Biochemist: The target is the bAvd-like domain-containing protein from Chloroflexota: MATQSPIFVKTEAFMVWLLNHTGKFPKDERFRLAKRIDDALFDFHKSLTQAAYETSAKAHLRQADLHLQLLRAYLRLALELKYSSPDQFRCAAEHLDEIGKLLGGWMKKALLG

The starting minibinder is: SDKADLLIKYIPKFADKAQKALLEDGLDSEEGIEAVFKAADEAIDKAFEALKSSDNLEDFQDALEDILEDFSDDIEDIIEEYKEEQ

In silico complex, binder last:
């Protein structure tokens, strides 16, 4: 799995978008909610990278899915706190849905392989 | 708000419990793994429902603790059920 595969391309594009978005949160939240979002995003990318380089990808892909779940919850909270607009939340959710479908496909392939 | 701060603290607790079940306790069946993710989704949904419905911070914290305890029990039940299928 190279950095050119669709899930890495979409994740890295989303990272650019999301880090720019969380960087604009109110100053106090940059050290709390924004940090939690950013950490979950980087941990997600790390888990994907580990899955690509290691022979037992299954555990790393499960870890990635947990980070994705955590990321969705924090973004939902950002919407509730109005740090994200409905349009910004919708944009993030669309990115995550595409990434989640690709992750699901990879997990299914890893299980069969 | 104070409720939001509390939810920020509790969301990782749900994820940590799920992570332990999936990685450290050796849960390996597909059905068990799906059950863990579903239980975590349900717990998080309940936490957001409690955020909207609780009257004050103390009631919200009590609700979050109850949800976490119920989730922890659900995880233990899932592990026991699907561990025996091995």
């Amino acid at each position: 799995m190279a950095t050119q595969s669709p899930i890495f391309v979409k994740t890295e594009a989303f990272m650019v978008w999301l880090l720019n978005h969380t960087g604009k949160f109110p100053k106090d939240e940059r050290f709390r909610l924004a940090k939690r979002i950013d950490d979950a995003l980087f941990d997600f990318h790390k888990s994907l990278t580990q899955a690509a380089y290691e022979t037992s990808a299954k555990a790393h892909l499960r870890q990635a899915d947990l980070h994705l779940q955590l990321l969705r919850a924090y973004l939902r909270l950002a919407l509730e706190l109005k740090y994200s607009s409905p349009d910004q939340f919708r944009c993030a959710a669309e990115h995550l849905d595409e990434i989640g479908k690709l992750l699901g496909g990879w997990m299914k392939k890893a299980l069969l392989g | 708000s104070d409720k939001a701060d509390l939810l920020i603290k509790y969301i990782p607790k749900f994820a940590d419990k799920a992570q332990k079940a999936l990685l450290e306790d050796g849960l390996d069946s597909e059905e068990g793994i799906e059950a863990v993710f579903k239980a975590a989704d349900e717990a998080i949904d309940k936490a957001f429902e409690a955020l909207k419905s609780s009257d004050n911070l103390e009631d919200f914290q009590d609700a979050l603790e109850d949800i976490l305890e119920d989730f922890s029990d659900d995880i233990e039940d899932i592990i026991e059920e699907y561990k025996e299928e091995q």

Structural biologist: However plausible they look, the structures and binding effects here are all computed, not measured.

Biochemist: What does Pro12Leu do in the binder's first helix?

Structural biologist: It is predicted to be neutral, so the starting design remains the running best. Pro12 rests against the target's Tyr74, whereas leucine only grazes that ring and the target's Arg36. Binder Ile11 also loses contact with Tyr74. Leucine usually suits a helix better than proline, but no net gain shows here.

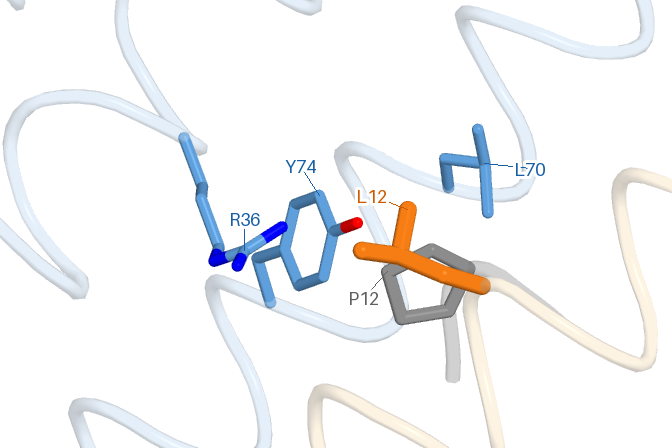
Pro12Leu is shown near target Arg36, Leu70 and Tyr74, with the old side chain gray, the new one orange and target residues blue. The close-ups each come from a single predicted structure, whose polar contacts are dashed; some don't hold up in repeat predictions, and the text doesn't count them.

Biochemist: How about Ser1Thr/Leu27Asn/Phe48Ser?

Structural biologist: That mutant ranks lower, and it cannot be placed reliably on the target. The binder's loop residues Ser1 and Leu27 have little or no contact to lose, but its Phe48, in the second helix, lies against target Arg76, Leu77 and Glu80. Trading that large ring for a small polar group is the likeliest cause, though the mutations are not separated.

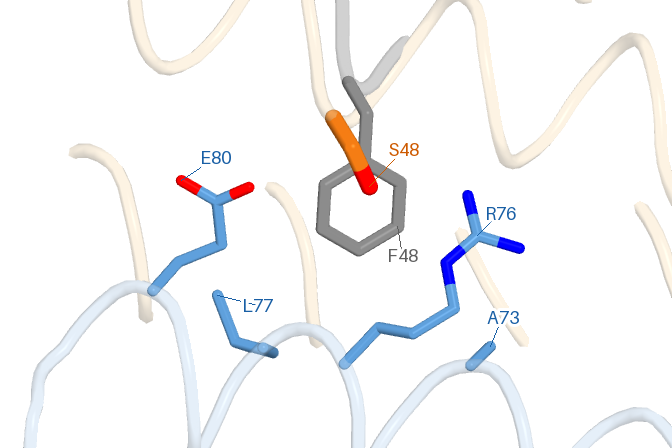
Phe48Ser is shown with target Ala73, Arg76, Leu77 and Glu80.

Biochemist: And Ala4Ile/Leu27Met/Phe37Leu?

Structural biologist: Computed binding goes down, with no trustworthy model of the complex. In the running best, binder Ala4 meets target Leu81, and binder Phe37 covers target Asp65 and Leu66. All the replacements are hydrophobic, which suggests that shape matters too, but I cannot single one out.

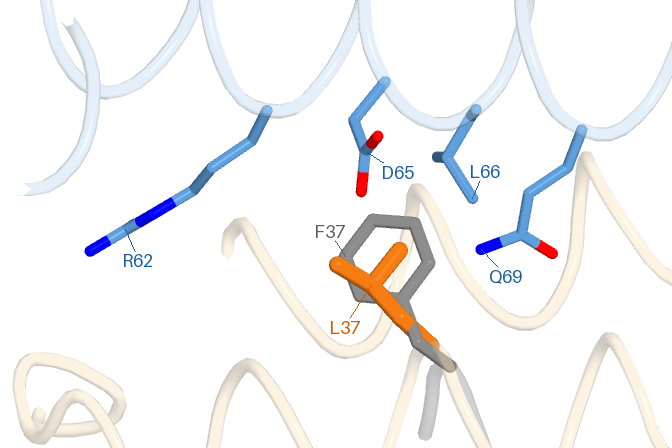
Phe37Leu appears beside target Arg62, Asp65, Leu66 and Gln69.

Biochemist: What happens with Pro12Leu/Ile33Thr/Phe48Ile?

Structural biologist: It is predicted to bind worse, and its position on the target is uncertain. Pro12Leu is neutral alone, so suspicion falls on the other two. Threonine puts a polar group where binder Ile33 leans on target Arg62, and isoleucine removes the broad aromatic face of binder Phe48.

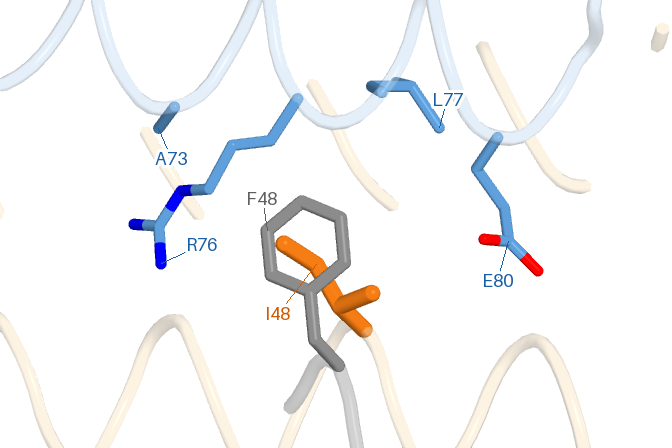
Phe48Ile is drawn among target Ala73, Arg76, Leu77 and Glu80.

Biochemist: What about Ile11Ala/Ala40Glu/Asp41Phe?

Structural biologist: The combination is predicted to be deleterious. Only the old contacts are dependable: binder Ile11 sits against target Ala73 and Tyr74, while binder Ala40 grazes target Gln69 and binder Asp41 hydrogen-bonds to it. Lost hydrophobic contact, a new charge or added bulk near Gln69 could each contribute.

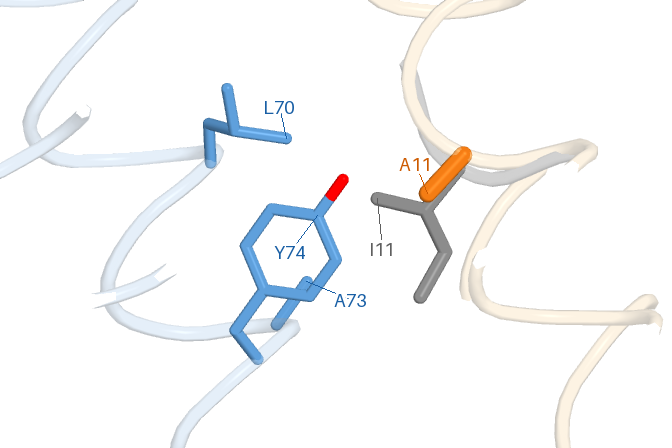
Ile11Ala is laid onto the earlier design's pose, beside target Leu70, Ala73 and Tyr74.

Biochemist: How does Ala40Leu fare, in the second helix?

Structural biologist: It ranks far higher and becomes the running best. Alanine hardly reaches the target's Gln69, but leucine settles against it. Binder Phe37 now leans on Gln69 too, although the hydrogen bonds to that residue from Phe37's backbone and binder Asp41 disappear. I infer that closer nonpolar contact is worth more here than those bonds, which must compete with water.

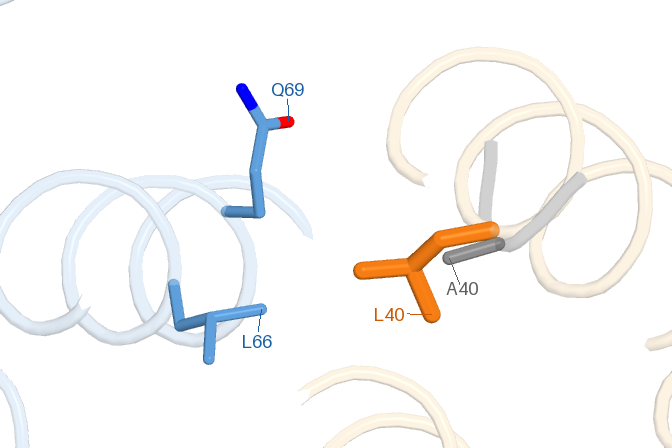
Ala40Leu is shown with target Leu66 and Gln69.

Biochemist: With Leu40 carried forward, what does Phe37Glu do?

Structural biologist: Computed binding goes down. The binder's phenylalanine spans target Asp65, Leu66 and Gln69. Glutamate gives up that coverage and brings a negative charge close to Asp65, so lost contact and repulsion probably act together. The hydrogen bond from binder Gln19 to target Gln63 also goes.

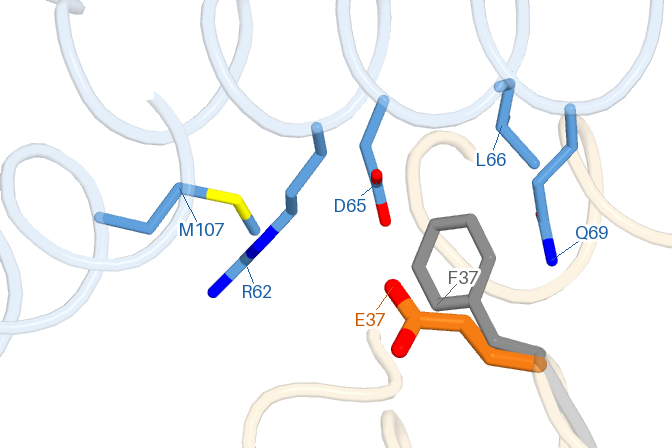
Phe37Glu appears with target Arg62, Asp65, Leu66, Gln69 and Met107.

Biochemist: And Ile8Glu/Glu30Ser/Lys52Glu?

Structural biologist: This mutant is predicted to bind far worse, and no reliable arrangement emerges. In the running best, binder Ile8 nestles among target Leu33, Arg36 and Leu77, binder Glu30 touches target Leu111, and binder Lys52 forms a salt bridge with target Glu80. The mutations put a charge on a largely greasy patch and reverse one side of that bridge. Either could be costly.

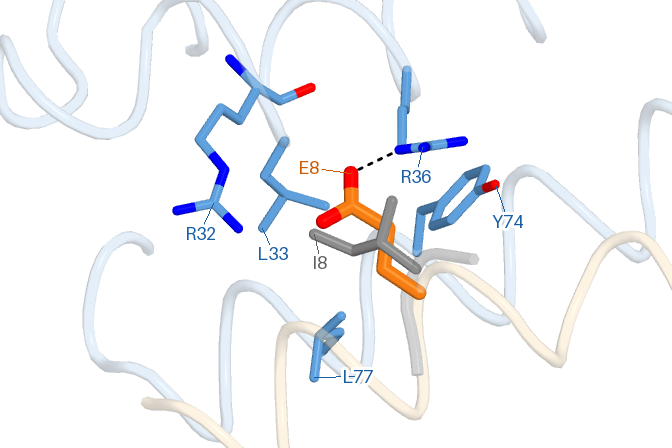
Ile8Glu is drawn with target Arg32, Leu33, Arg36, Tyr74 and Leu77.

Biochemist: What comes of Pro12Val/Leu22Phe/Ile33Val?

Structural biologist: Computed binding goes up, and all three join the running best. In the binder's first helix, Phe22 keeps leucine's contact with target Leu66 and also reaches target Arg62. Binder Val33 still meets Arg62, and the backbone of binder Asp28 gains a hydrogen bond to it. Binder Val12 only brushes the target. A better fit around Arg62 is plausible, as is a benefit from removing a helical proline, but no single mutation can take the credit.

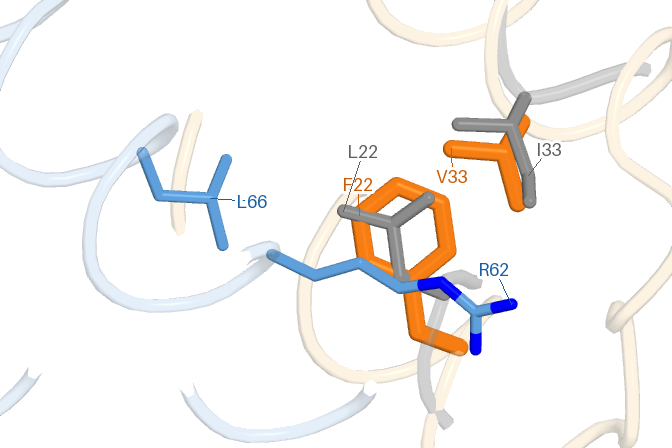
Leu22Phe and Ile33Val are shown beside target Arg62 and Leu66.

Biochemist: What does Asp28Ser do in the binder's loop?

Structural biologist: It ranks lower. Aspartate makes salt bridges with the target's Lys58 and Arg62, along with that backbone hydrogen bond, while serine keeps only a glancing contact with Arg62. This positive patch appears to favor a negative partner.

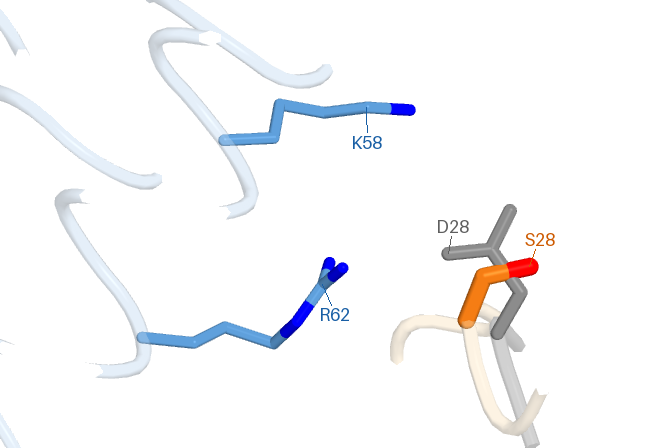
Asp28Ser appears next to target Lys58 and Arg62.

Biochemist: And Ala4Ile by itself, early in the first helix?

Structural biologist: It is predicted to be strongly deleterious. Alanine touches target Leu77, and isoleucine touches both Leu77 and Leu81, so the contacts do not explain the drop. A bulky, beta-branched residue may fit this part of the helix poorly, but that is conjecture.

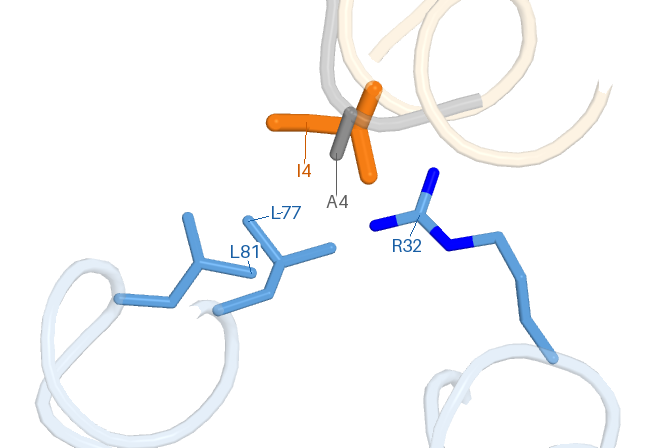
Ala4Ile is shown with target Arg32, Leu77 and Leu81.

Biochemist: How does Phe48Tyr compare with the running best?

Structural biologist: It ranks far lower. Tyrosine still lies against target Arg76, Leu77 and Glu80, but exchanges the nonpolar contact with target Ala73 for hydrogen bonds to the backbone of Ala73 and Leu77. Perhaps those bonds fail to repay the cost of stripping water from the hydroxyl and fitting it against a helix.

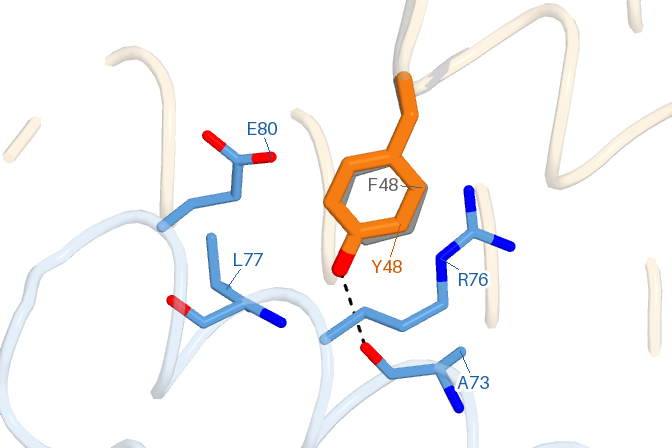
Phe48Tyr is drawn against target Ala73, Arg76, Leu77 and Glu80.

Biochemist: What about Leu7Gln, in the first helix?

Structural biologist: The mutant is predicted to bind worse. Both side chains reach the target's Leu77, but with glutamine present, binder Ala4 loses its own contact there. A polar amide is probably a poorer neighbor for that leucine.

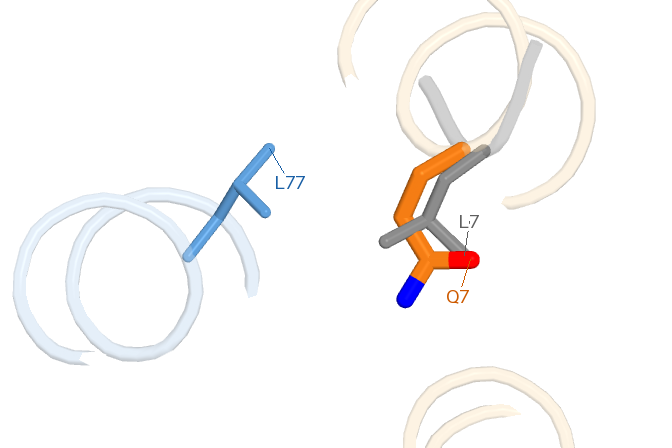
Leu7Gln appears beside target Leu77.

Biochemist: And Lys52Arg, in the second helix?

Structural biologist: Computed binding is essentially unchanged, so lysine stays. Either residue forms the salt bridge with the target's Glu80, which suggests that the two positive side chains are interchangeable here.

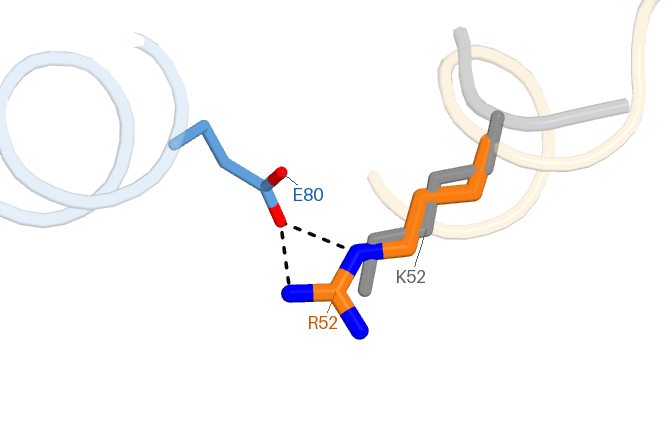
Lys52Arg is shown with target Glu80.

Biochemist: What does Ile11Arg do?

Structural biologist: Computed binding goes down sharply. Binder Ile11 rests on target Ala73, and the mutant has no dependable placement from which to read new contacts. A long, charged side chain presumably suits this nonpolar spot badly, especially with the target's Arg76 nearby.

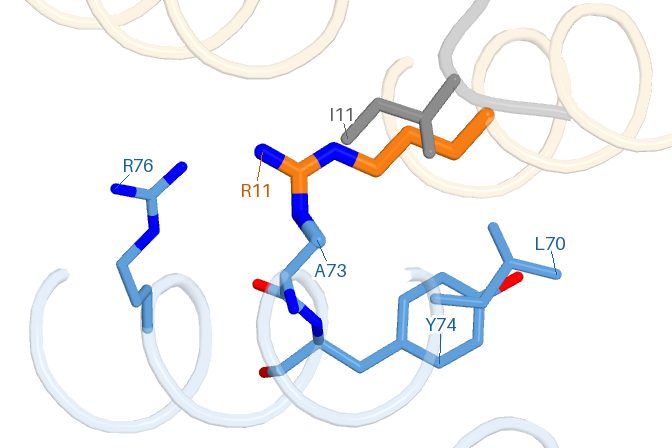
Ile11Arg is drawn with target Leu70, Ala73, Tyr74 and Arg76.

Biochemist: How does Ile8Gly/Phe37Glu/Phe48Leu come out?

Structural biologist: It ranks far lower. Binder Gly8 makes a backbone hydrogen bond to target Tyr74 but has no side chain to cover Arg36, Tyr74 and Leu77 as isoleucine does. Binder Glu37 again approaches the target's negative Asp65, and binder Leu48 keeps target Arg76 and Leu77 while losing Ala73 and Glu80. Hydrophobic contact shrinks at each site, though the individual costs are unresolved.

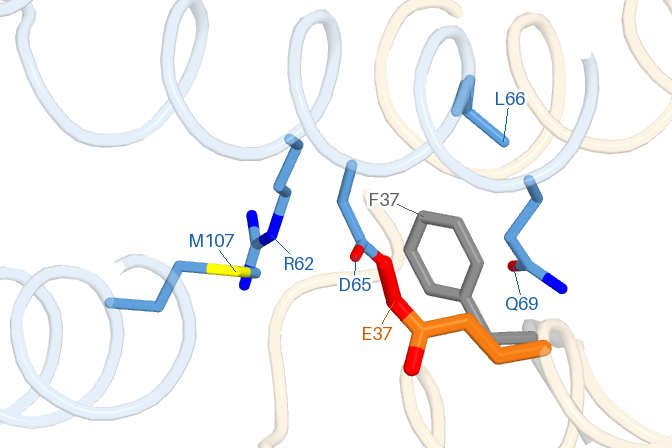
Phe37Glu is shown among target Arg62, Asp65, Leu66, Gln69 and Met107.

Biochemist: And Ala18Val, in the first helix?

Structural biologist: It is predicted to be beneficial and enters the running best. Alanine scarcely reaches the target's Leu66, whereas valine sits against it, probably filling a small gap. Other contacts shift as well: binder Phe22 leaves Leu66, and binder Ile11 switches from target Ala73 to Tyr74.

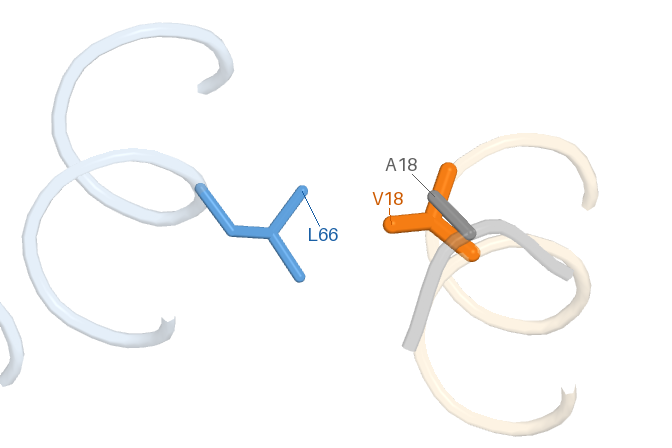
Ala18Val appears next to target Leu66.

Biochemist: What happens with Leu7Ile/Ile8Tyr/Phe37Asn?

Structural biologist: That mutant is predicted to bind far worse. Binder Ile7 retains the contact with target Leu77, but binder Tyr8 loses it while gaining a hydrogen bond to target Arg36. Binder Asn37 hydrogen-bonds to target Asp65 in place of the ring's broad coverage of Asp65, Leu66 and Gln69. Taken together, the new polar bonds seem a poor trade for the lost nonpolar contact.

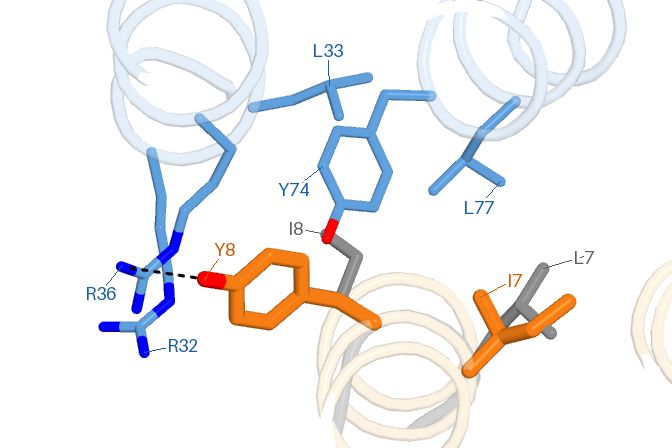
Ile8Tyr and Leu7Ile are shown with target Arg32, Leu33, Arg36, Tyr74 and Leu77.

Biochemist: Which design is best overall?

Structural biologist: The one carrying Pro12Val/Ala18Val/Leu22Phe/Ile33Val/Ala40Leu. It ranks far higher than the start, and its interface is predicted with confidence. Its sequence is: SDKADLLIKYIVKFADKVQKAFLEDGLDSEEGVEAVFKALDEAIDKAFEALKSSDNLEDFQDALEDILEDFSDDIEDIIEEYKEEQ

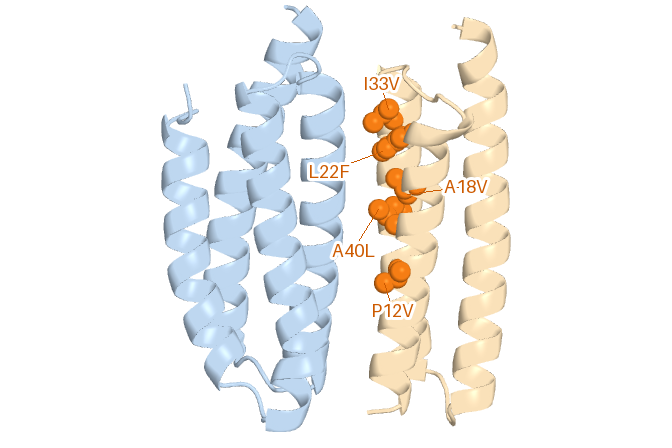
The whole final complex is shown with the target pale blue, the binder pale orange and the side chains that differ from the start as orange spheres.

Biochemist: So what does this target want from a binder?

Structural biologist: The predictions favor two helices laying a closely fitted hydrophobic face along the target's Leu66, Leu70, Ala73, Tyr74 and Leu77. On the binder, that means aliphatic side chains at 7, 8 and 11, phenylalanine at 37 and 48, and a small alanine at 4. Enlarging alanines that fall just short of the target is favored at Val18 and especially Leu40, although Leu40's contact with target Gln69 is not a clear feature of the final model. Binder Val12, Phe22 and Val33 are supported only as a set.

Around that face, the predictions favor complementary charges, most clearly binder Asp28 against target Lys58 and Arg62. Binder Asp5 and Asp45 pair with target Arg32 and Arg76 respectively, though neither is varied, and lysine and arginine serve about equally at binder position 52.

They disfavor polar or charged replacements in the binder's hydrophobic face, a negative charge beside target Asp65, isoleucine at binder position 4, and even an added hydroxyl on binder Phe48. An extra contact or hydrogen bond does not by itself mean better predicted binding.